Engineer: The target is a bacterial CopG-like ribbon-helix-helix domain-containing protein: MTAKITLNLPDEVYHQAELLAQQCHRSVSEILVETLENFLLPTAKPVSALSDSELIAQTQLRLQPVQEQRLSELLDRQQSGTIISVEREELQALIHIYEARLLRQAQALNEAVRRGLLEPLKG

The starting nanobody is: EVQLVESGGGLVQPGGSLTLSCAASGFTFSNAPMAWYRQAPGKKRELVAFITMTGRTVYMDSVKGRFTISRDNAKNSVYLQMNSLRAEDTAVYYCAAKRVGYIDDSWGQGTLVTVSS

The predicted pose of the binder on its target:
């Protein structure tokens, strides 16, 4: 059984998904579902089993800016000792998601370089 | 003024060991995942080992079982213990920090490791 939802996407988000879809010969809907699956279930497949297009997408996935900002805020509160118990629970959940994404991205980067696919924009 | 300063590189025989260190300053170290990369002559820079804020790790396949990444938050330092070194491990090794909320990684200047008899 699958769930159906309707989303209103900001134009910039839609255009980026459309560019990736064209690059990967996939529909925008497939890109969006895959992006959500990779975010929510980051270790569902080993990186060796990903298609080249899926692999490139995983090297480029980021946390949403608001999630990164919230994570940064909560880390600062923990450092300064002002974090409260409900915020500590939120922090642990965000750390888990963030670290799973970083570990997956690192694995995807190594595999993409091994395949000769990717030159990430760093430094 | 983020600074990452690598040390511990040098000449070592095949089968030998080295410990690389990276001293960090200018950011909250405990809040940043850390990595070691390497670049051999004529090759692209590649991820060697990665460690998260909570100590979870990833290694490239060719170094698993031989290299160990670790961190000491009290000393603002990340380490790479390299055992059973091989000629193909010869490279400049770079320390990198992935700070939360920043797009670009911060990098050190590198330390040369040469594995030769």
């Amino acid at each position: 059984m699958t769930a159906k939802i309707t989303l209103n996407l900001p134009d910039e988000v839609y255009h980026q998904a459309e560019l990736l879809a064209q690059q990967c010969h996939r529909s925008v809907s497939e890109i969006l579902v895959e992006t959500l699956e990779n975010f929510l279930l980051p270790t569902a497949k080993p990186v060796s089993a990903l298609s080249d297009s899926e692999l490139i997408a995983q090297t480029q996935l980021r946390l949403q800016p608001v999630q990164e900002q919230r994570l940064s805020e909560l880390l600062d509160r923990q450092q300064s000792g002002t974090i409260i118990s409900v915020e500590r629970e939120e922090l642990q959940a965000l750390i888990h998601i963030y670290e799973a994404r970083l570990l997956r991205q690192a694995q995807a980067l190594n595999e993409a370089v091994r395949r000769g696919l990717l030159e990430p924009l760093k430094g | 003024e983020v600074q990452l300063v690598e040390s511990g590189g040098g000449l070592v025989q095949p089968g030998g060991s080295l410990t690389l260190s990276c001293a960090a300053s200018g950011f909250t170290f405990s809040n940043a995942p850390m990595a070691w990369y390497r670049q051999a002559p004529g090759k692209k820079r590649e991820l060697v080992a990665f460690i998260t804020m909570t100590g979870r790790t990833v290694y490239m396949d060719s170094v698993k079982g031989r290299f160990t990444i670790s961190r000491d938050n009290a000393k603002n330092s990340v380490y790479l213990q390299m055992n059973s070194l091989r000629a193909e491990d010869t490279a400049v090794y770079y320390c990198a920090a992935k700070r939360v909320g920043y797009i670009d990684d911060s990098w050190g200047q590198g330390t040369l490791v040469t594995v030769s008899s």

Analyst: Every structure and binding outcome here is a computed prediction, not a measurement.

Engineer: Numbering sequentially along each chain, the first trial changes the binder's proline 33 to methionine, in CDR1. Is predicted binding stronger or weaker?

Analyst: Neither; about equal. Methionine keeps proline's contact with target Leu102 and also reaches Tyr98, to no clear benefit. The starting sequence remains the working design.

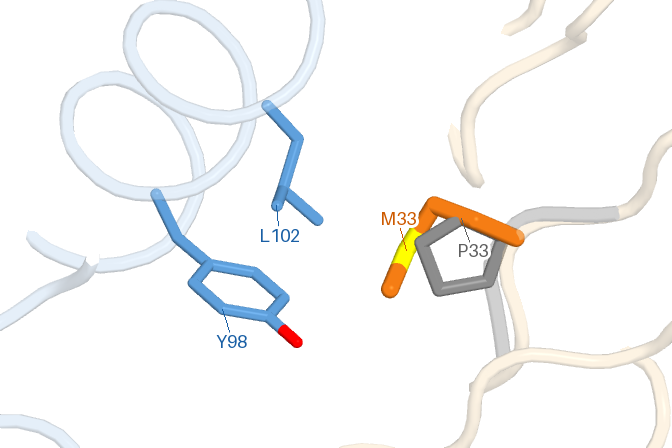
Proline 33 to methionine beside target Tyr98 and Leu102, with the old side chain gray, the new one orange and target residues blue. Here and below, any dashes link polar atoms that lie close in one sampled model; the discussion ignores those that don't recur across predictions.

Engineer: How does the prediction tag valine 58 to histidine, in CDR2: better, worse or tie?

Analyst: Better, so it carries forward. Valine lies against target Leu103 and Gln107, whereas histidine meets Ala106 and Gln107 and hydrogen-bonds to Asn110. The backbone of binder Leu47 also bonds to that asparagine, and binder Lys44 reaches target Pro120. The new hydrogen bonds plausibly explain the gain.

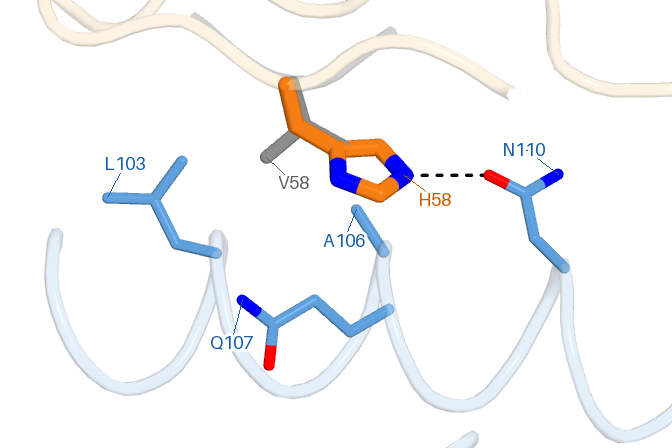
Valine 58 to histidine, with target Leu103, Ala106, Gln107 and Asn110.

Engineer: Should arginine 56 to leucine, in CDR2, bind worse than the working design?

Analyst: Yes, it is predicted to be worse. Both side chains touch target Leu103, but binder Leu47 loses its bond to target Asn110. Removing a positive charge near target Glu99 may also matter.

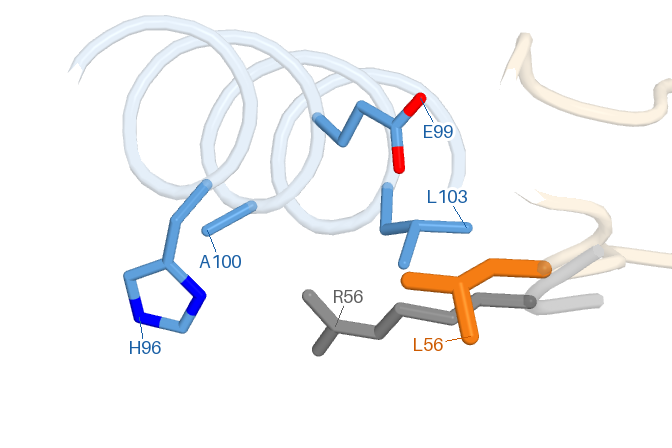
Arginine 56 to leucine, with target His96, Glu99, Ala100 and Leu103.

Engineer: With methionine 53 to alanine, also in CDR2, is modelled binding stronger or weaker?

Analyst: Much weaker. Methionine rests against target Ile95 and Tyr98 while its backbone bonds to Glu99. Alanine is probably too small to cover that hydrophobic patch, though the variant has no reliably predicted placement to confirm this.

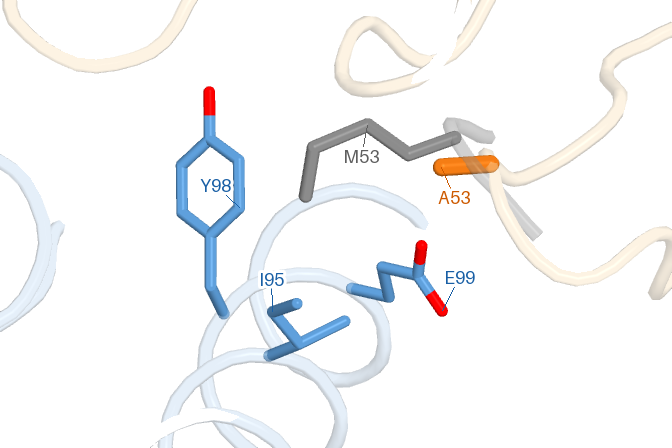
Methionine 53 to alanine, with target Ile95, Tyr98 and Glu99.

Engineer: Next door, is threonine 54 to arginine better, worse or a tie?

Analyst: Worse, as computed. Threonine hydrogen-bonds to target Glu99 through both hydroxyl and backbone. Arginine keeps the backbone bond, forms a salt bridge there and reaches target Gln92 and Ile95, while binder Leu47 loses its bond to target Asn110. The added contacts apparently cannot replace a short, well-placed hydroxyl.

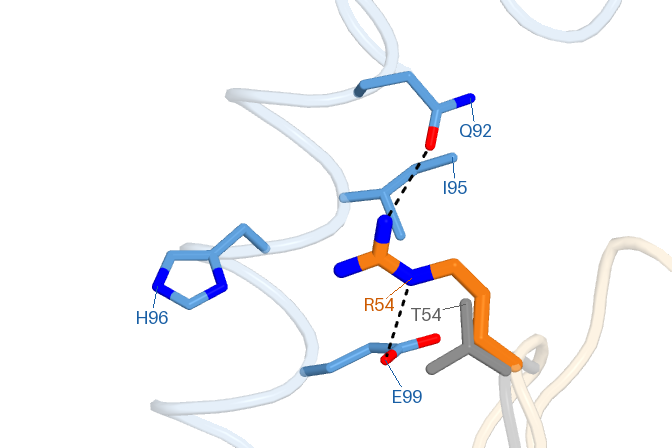
Threonine 54 to arginine, with target Gln92, Ile95, His96 and Glu99.

Engineer: Is threonine 54 to histidine expected to bind worse than the working design?

Analyst: Yes, far worse. Histidine loses both bonds to target Glu99 and only grazes Ile95. Binder Thr52 also loses its bond to target Glu99 and its contact with Leu103, and the salt bridge from binder Lys44 to target Glu119 breaks. The ring seems to fit poorly, despite a new backbone bond between binder Lys98 and target Tyr98.

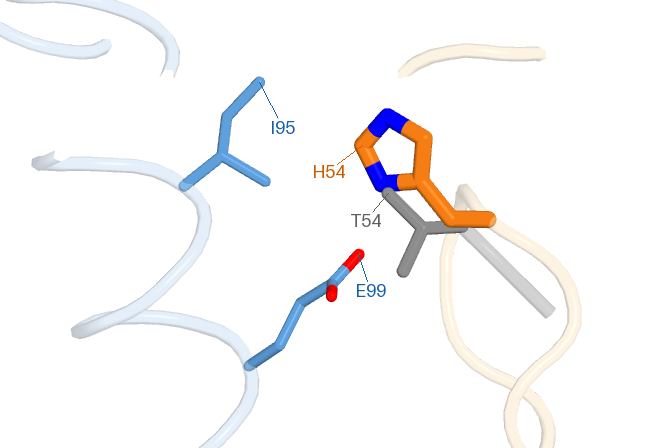
Threonine 54 to histidine, with target Ile95 and Glu99.

Engineer: In CDR3, does valine 100 to isoleucine make predicted binding stronger or weaker?

Analyst: Stronger, and it joins the working design. Valine touches target Leu71, Ser72, Leu75 and Tyr98; isoleucine keeps only Leu71 and Tyr98. The larger hydrophobic side chain may sit more snugly, but the contacts alone don't explain the gain.

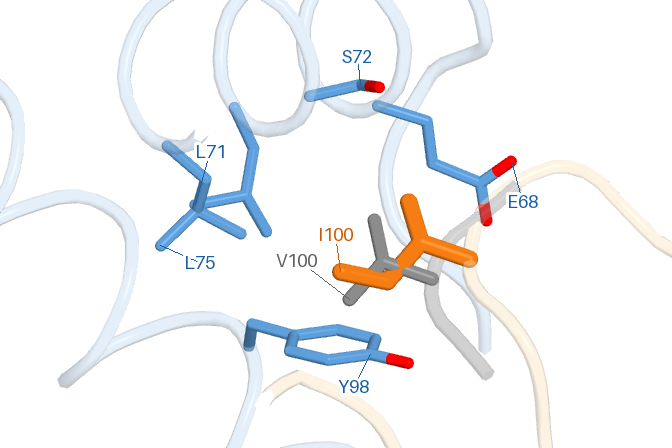
Valine 100 to isoleucine, with target Leu71, Ser72, Leu75 and Tyr98.

Engineer: Better, worse or tie for threonine 52 to lysine, in CDR2?

Analyst: Far worse in the prediction. Threonine hydrogen-bonds to target Glu99 and touches Leu103; lysine merely lies against Glu99. Other binder residues gain contacts, but Thr54 loses both bonds to that glutamate, and binder Met53 leaves target Tyr98. Lysine's length probably disrupts the loop's fit despite its complementary charge.

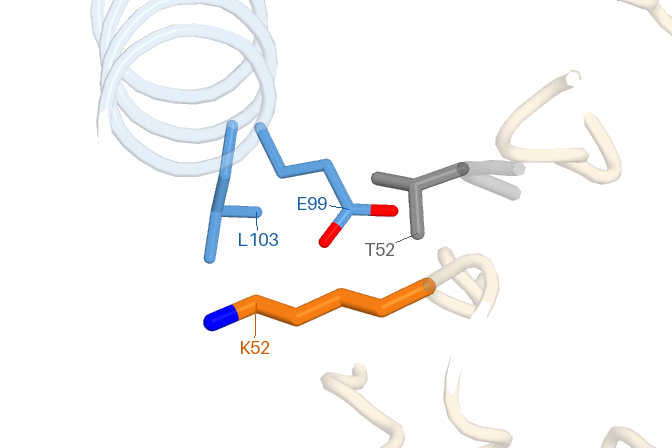
Threonine 52 to lysine, with target Glu99 and Leu103.

Engineer: Should tyrosine 102 to glutamine, in CDR3, weaken binding?

Analyst: No, the prediction is about the same. Either residue only brushes target Arg62, so the ring appears to contribute little. Tyrosine stays.

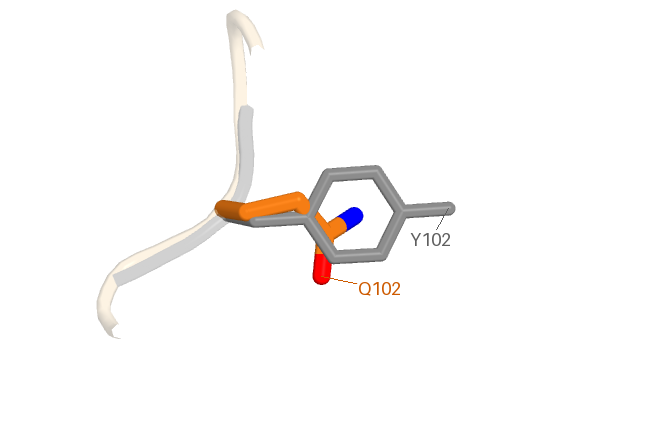
Tyrosine 102 to glutamine, with no target residue close enough to draw.

Engineer: Stronger or weaker for aspartate 104 to glutamate, in the same loop?

Analyst: Neither; modelled binding is about equal. Neither acid makes lasting contact with the target, so extra length likely offers nothing. Aspartate stays.

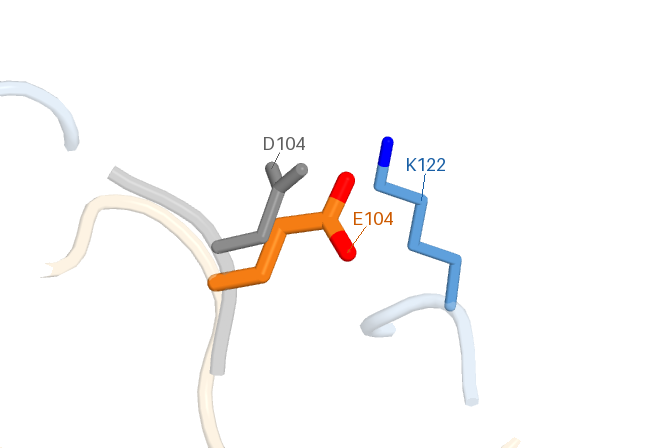
Aspartate 104 to glutamate, with target Lys122.

Engineer: Which tag fits phenylalanine 50 to tryptophan, in CDR2: better, worse or tie?

Analyst: Worse, by a large predicted margin. Phenylalanine covers target Leu102 and Leu103; tryptophan meets Leu102 and Gln105. Binder His58 picks up target Leu103 but loses its bond to Asn110, and binder Leu47 leaves target Ala106. The bigger ring probably crowds its neighbours along this helix.

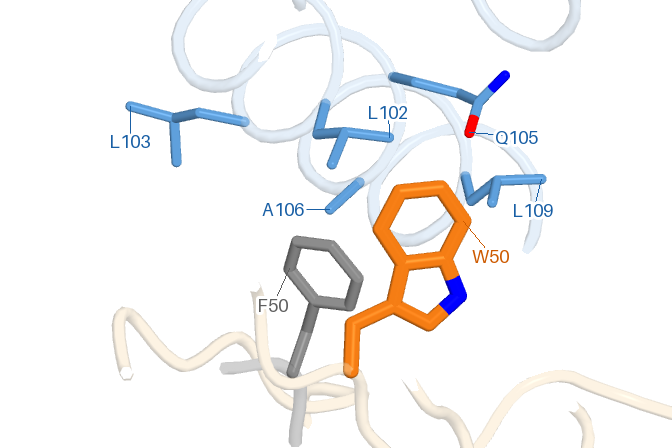
Phenylalanine 50 to tryptophan, with target Leu102, Leu103, Gln105 and Ala106.

Engineer: Should isoleucine 100 to histidine bind worse than the working design?

Analyst: Yes, far worse by prediction. Packing against target Leu71 and Tyr98 gives way to contact and a hydrogen bond with Ser72. That suggests this patch rewards hydrophobic cover more than a polar partner.

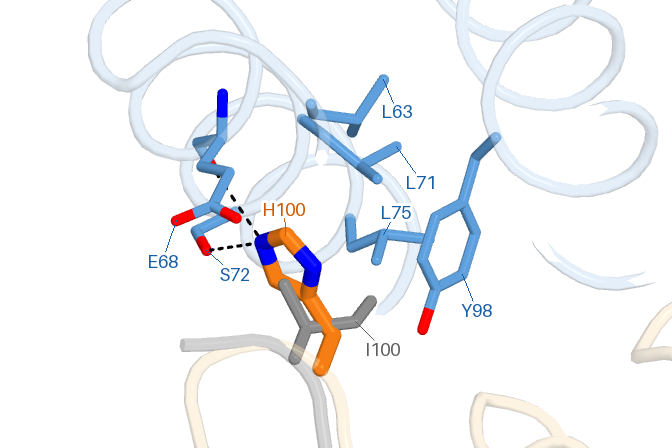
Isoleucine 100 to histidine, with target Leu71, Ser72, Leu75 and Tyr98.

Engineer: Is computed binding stronger or weaker with arginine 56 to isoleucine?

Analyst: Much weaker. Isoleucine gives up arginine's contact with target Leu103 and scarcely reaches Glu99. Binder Thr52 also leaves that leucine, although binder His58 gains it, and binder Leu47 loses its bond to target Asn110. As with leucine, a shorter, uncharged side chain seems a poor substitute.

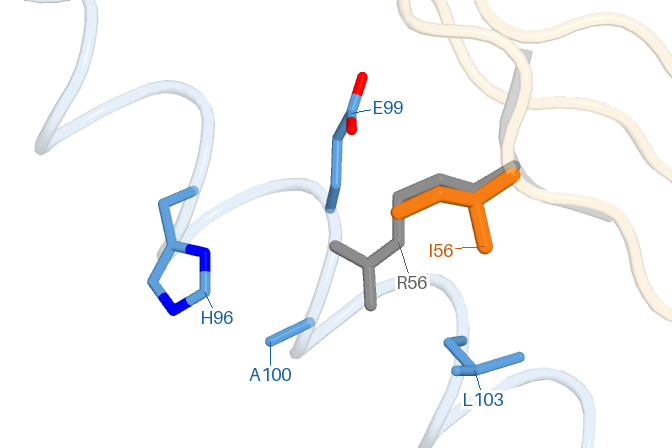
Arginine 56 to isoleucine, with target His96, Glu99, Ala100 and Leu103.

Engineer: Is proline 33 to asparagine better, worse or a tie?

Analyst: Predicted to be better, and it is kept. Proline by now touches target Tyr98 and Leu102; asparagine retains both and hydrogen-bonds to the tyrosine. Binder Arg56 gains packing and a salt bridge with target Glu99. These gains apparently outweigh the losses: binder Met53 gives up target Ile95 and its backbone bond to Glu99, and binder Tyr37 leaves target Leu121.

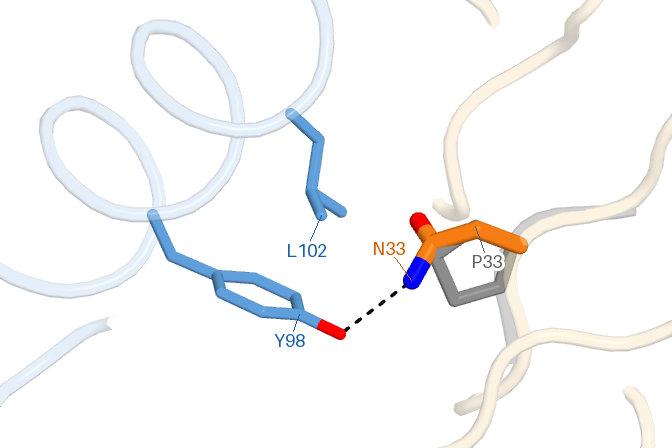
Proline 33 to asparagine, with target Tyr98 and Leu102.

Engineer: Should threonine 57 to isoleucine, in CDR2, bind worse than this working design?

Analyst: No, expected binding is about the same. Both residues only skim target Leu103, and a new contact between binder Trp107 and target Gly123 brings no evident advantage. Threonine stays.

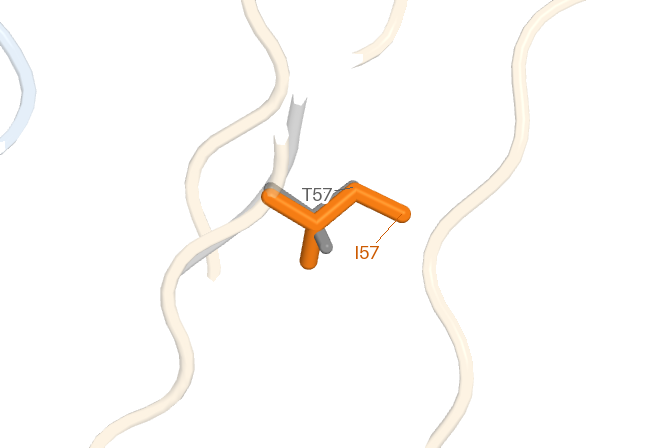
Threonine 57 to isoleucine, with no target residue near enough to show.

Engineer: Does changing histidine 58 to valine, the starting residue, give stronger or weaker binding?

Analyst: Much weaker, as modelled. Valine returns to target Leu103 and Gln107, giving up Ala106 and the hydrogen bond to Asn110. This supports the idea that histidine's polar ring matters here.

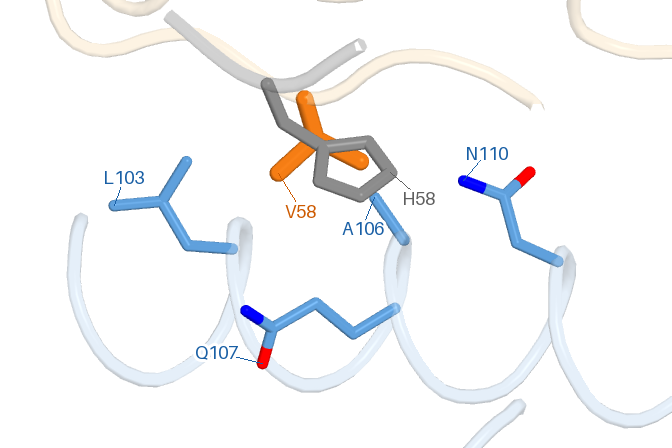
Histidine 58 to valine, with target Leu103, Ala106, Gln107 and Asn110.

Engineer: Better, worse or tie for asparagine 33 to methionine?

Analyst: The prediction is far worse. Methionine still touches target Tyr98 and Leu102, but the hydrogen bond disappears, and binder Arg56 stops packing against target Glu99. Binder Met53 and Tyr37 recover their earlier contacts without making up the difference, so asparagine's amide seems to offer something packing cannot.

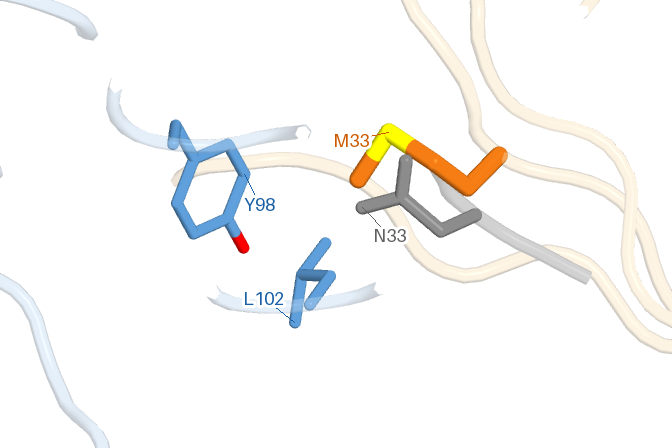
Asparagine 33 to methionine, with target Tyr98 and Leu102.

Engineer: Which design is best overall?

Analyst: The one combining valine 58 to histidine, valine 100 to isoleucine and proline 33 to asparagine. It is predicted to bind far better than the start, with a confidently modelled interface.

Its sequence is: EVQLVESGGGLVQPGGSLTLSCAASGFTFSNANMAWYRQAPGKKRELVAFITMTGRTHYMDSVKGRFTISRDNAKNSVYLQMNSLRAEDTAVYYCAAKRIGYIDDSWGQGTLVTVSS

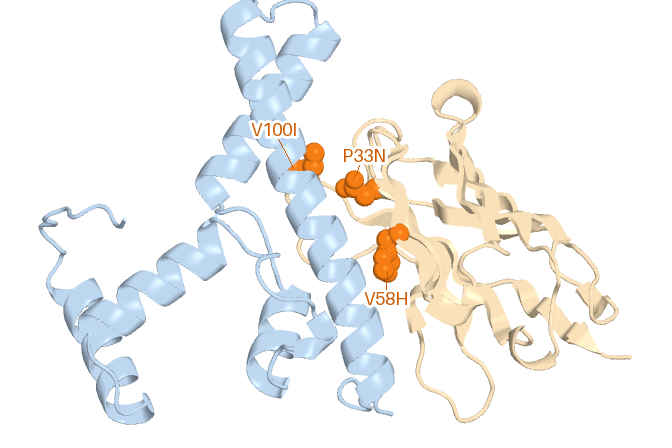
The final complex, with the target pale blue, the binder pale orange and the substituted side chains as orange spheres.

Engineer: What does this target want from a binder?

Analyst: The predictions favor well-placed polar partners along the helix bearing target Tyr98, Glu99 and Asn110. On the binder, Asn33 serves the tyrosine, Thr52, Thr54 and Arg56 surround the glutamate, and His58 and the Leu47 backbone hold the asparagine.

They also favor hydrophobic side chains of fitting size: binder Phe50 on target Leu102 and Leu103, binder Met53 on target Tyr98, and binder Ile100 on target Leu71 and Tyr98.

In the binder, they disfavor bulky replacements at 52 and 54, even positively charged ones, a larger ring at 50, truncation at 53, aliphatic residues at 56 and histidine at 100. The substitutions tried at 57, 102 and 104, which hardly engage the target, make little predicted difference.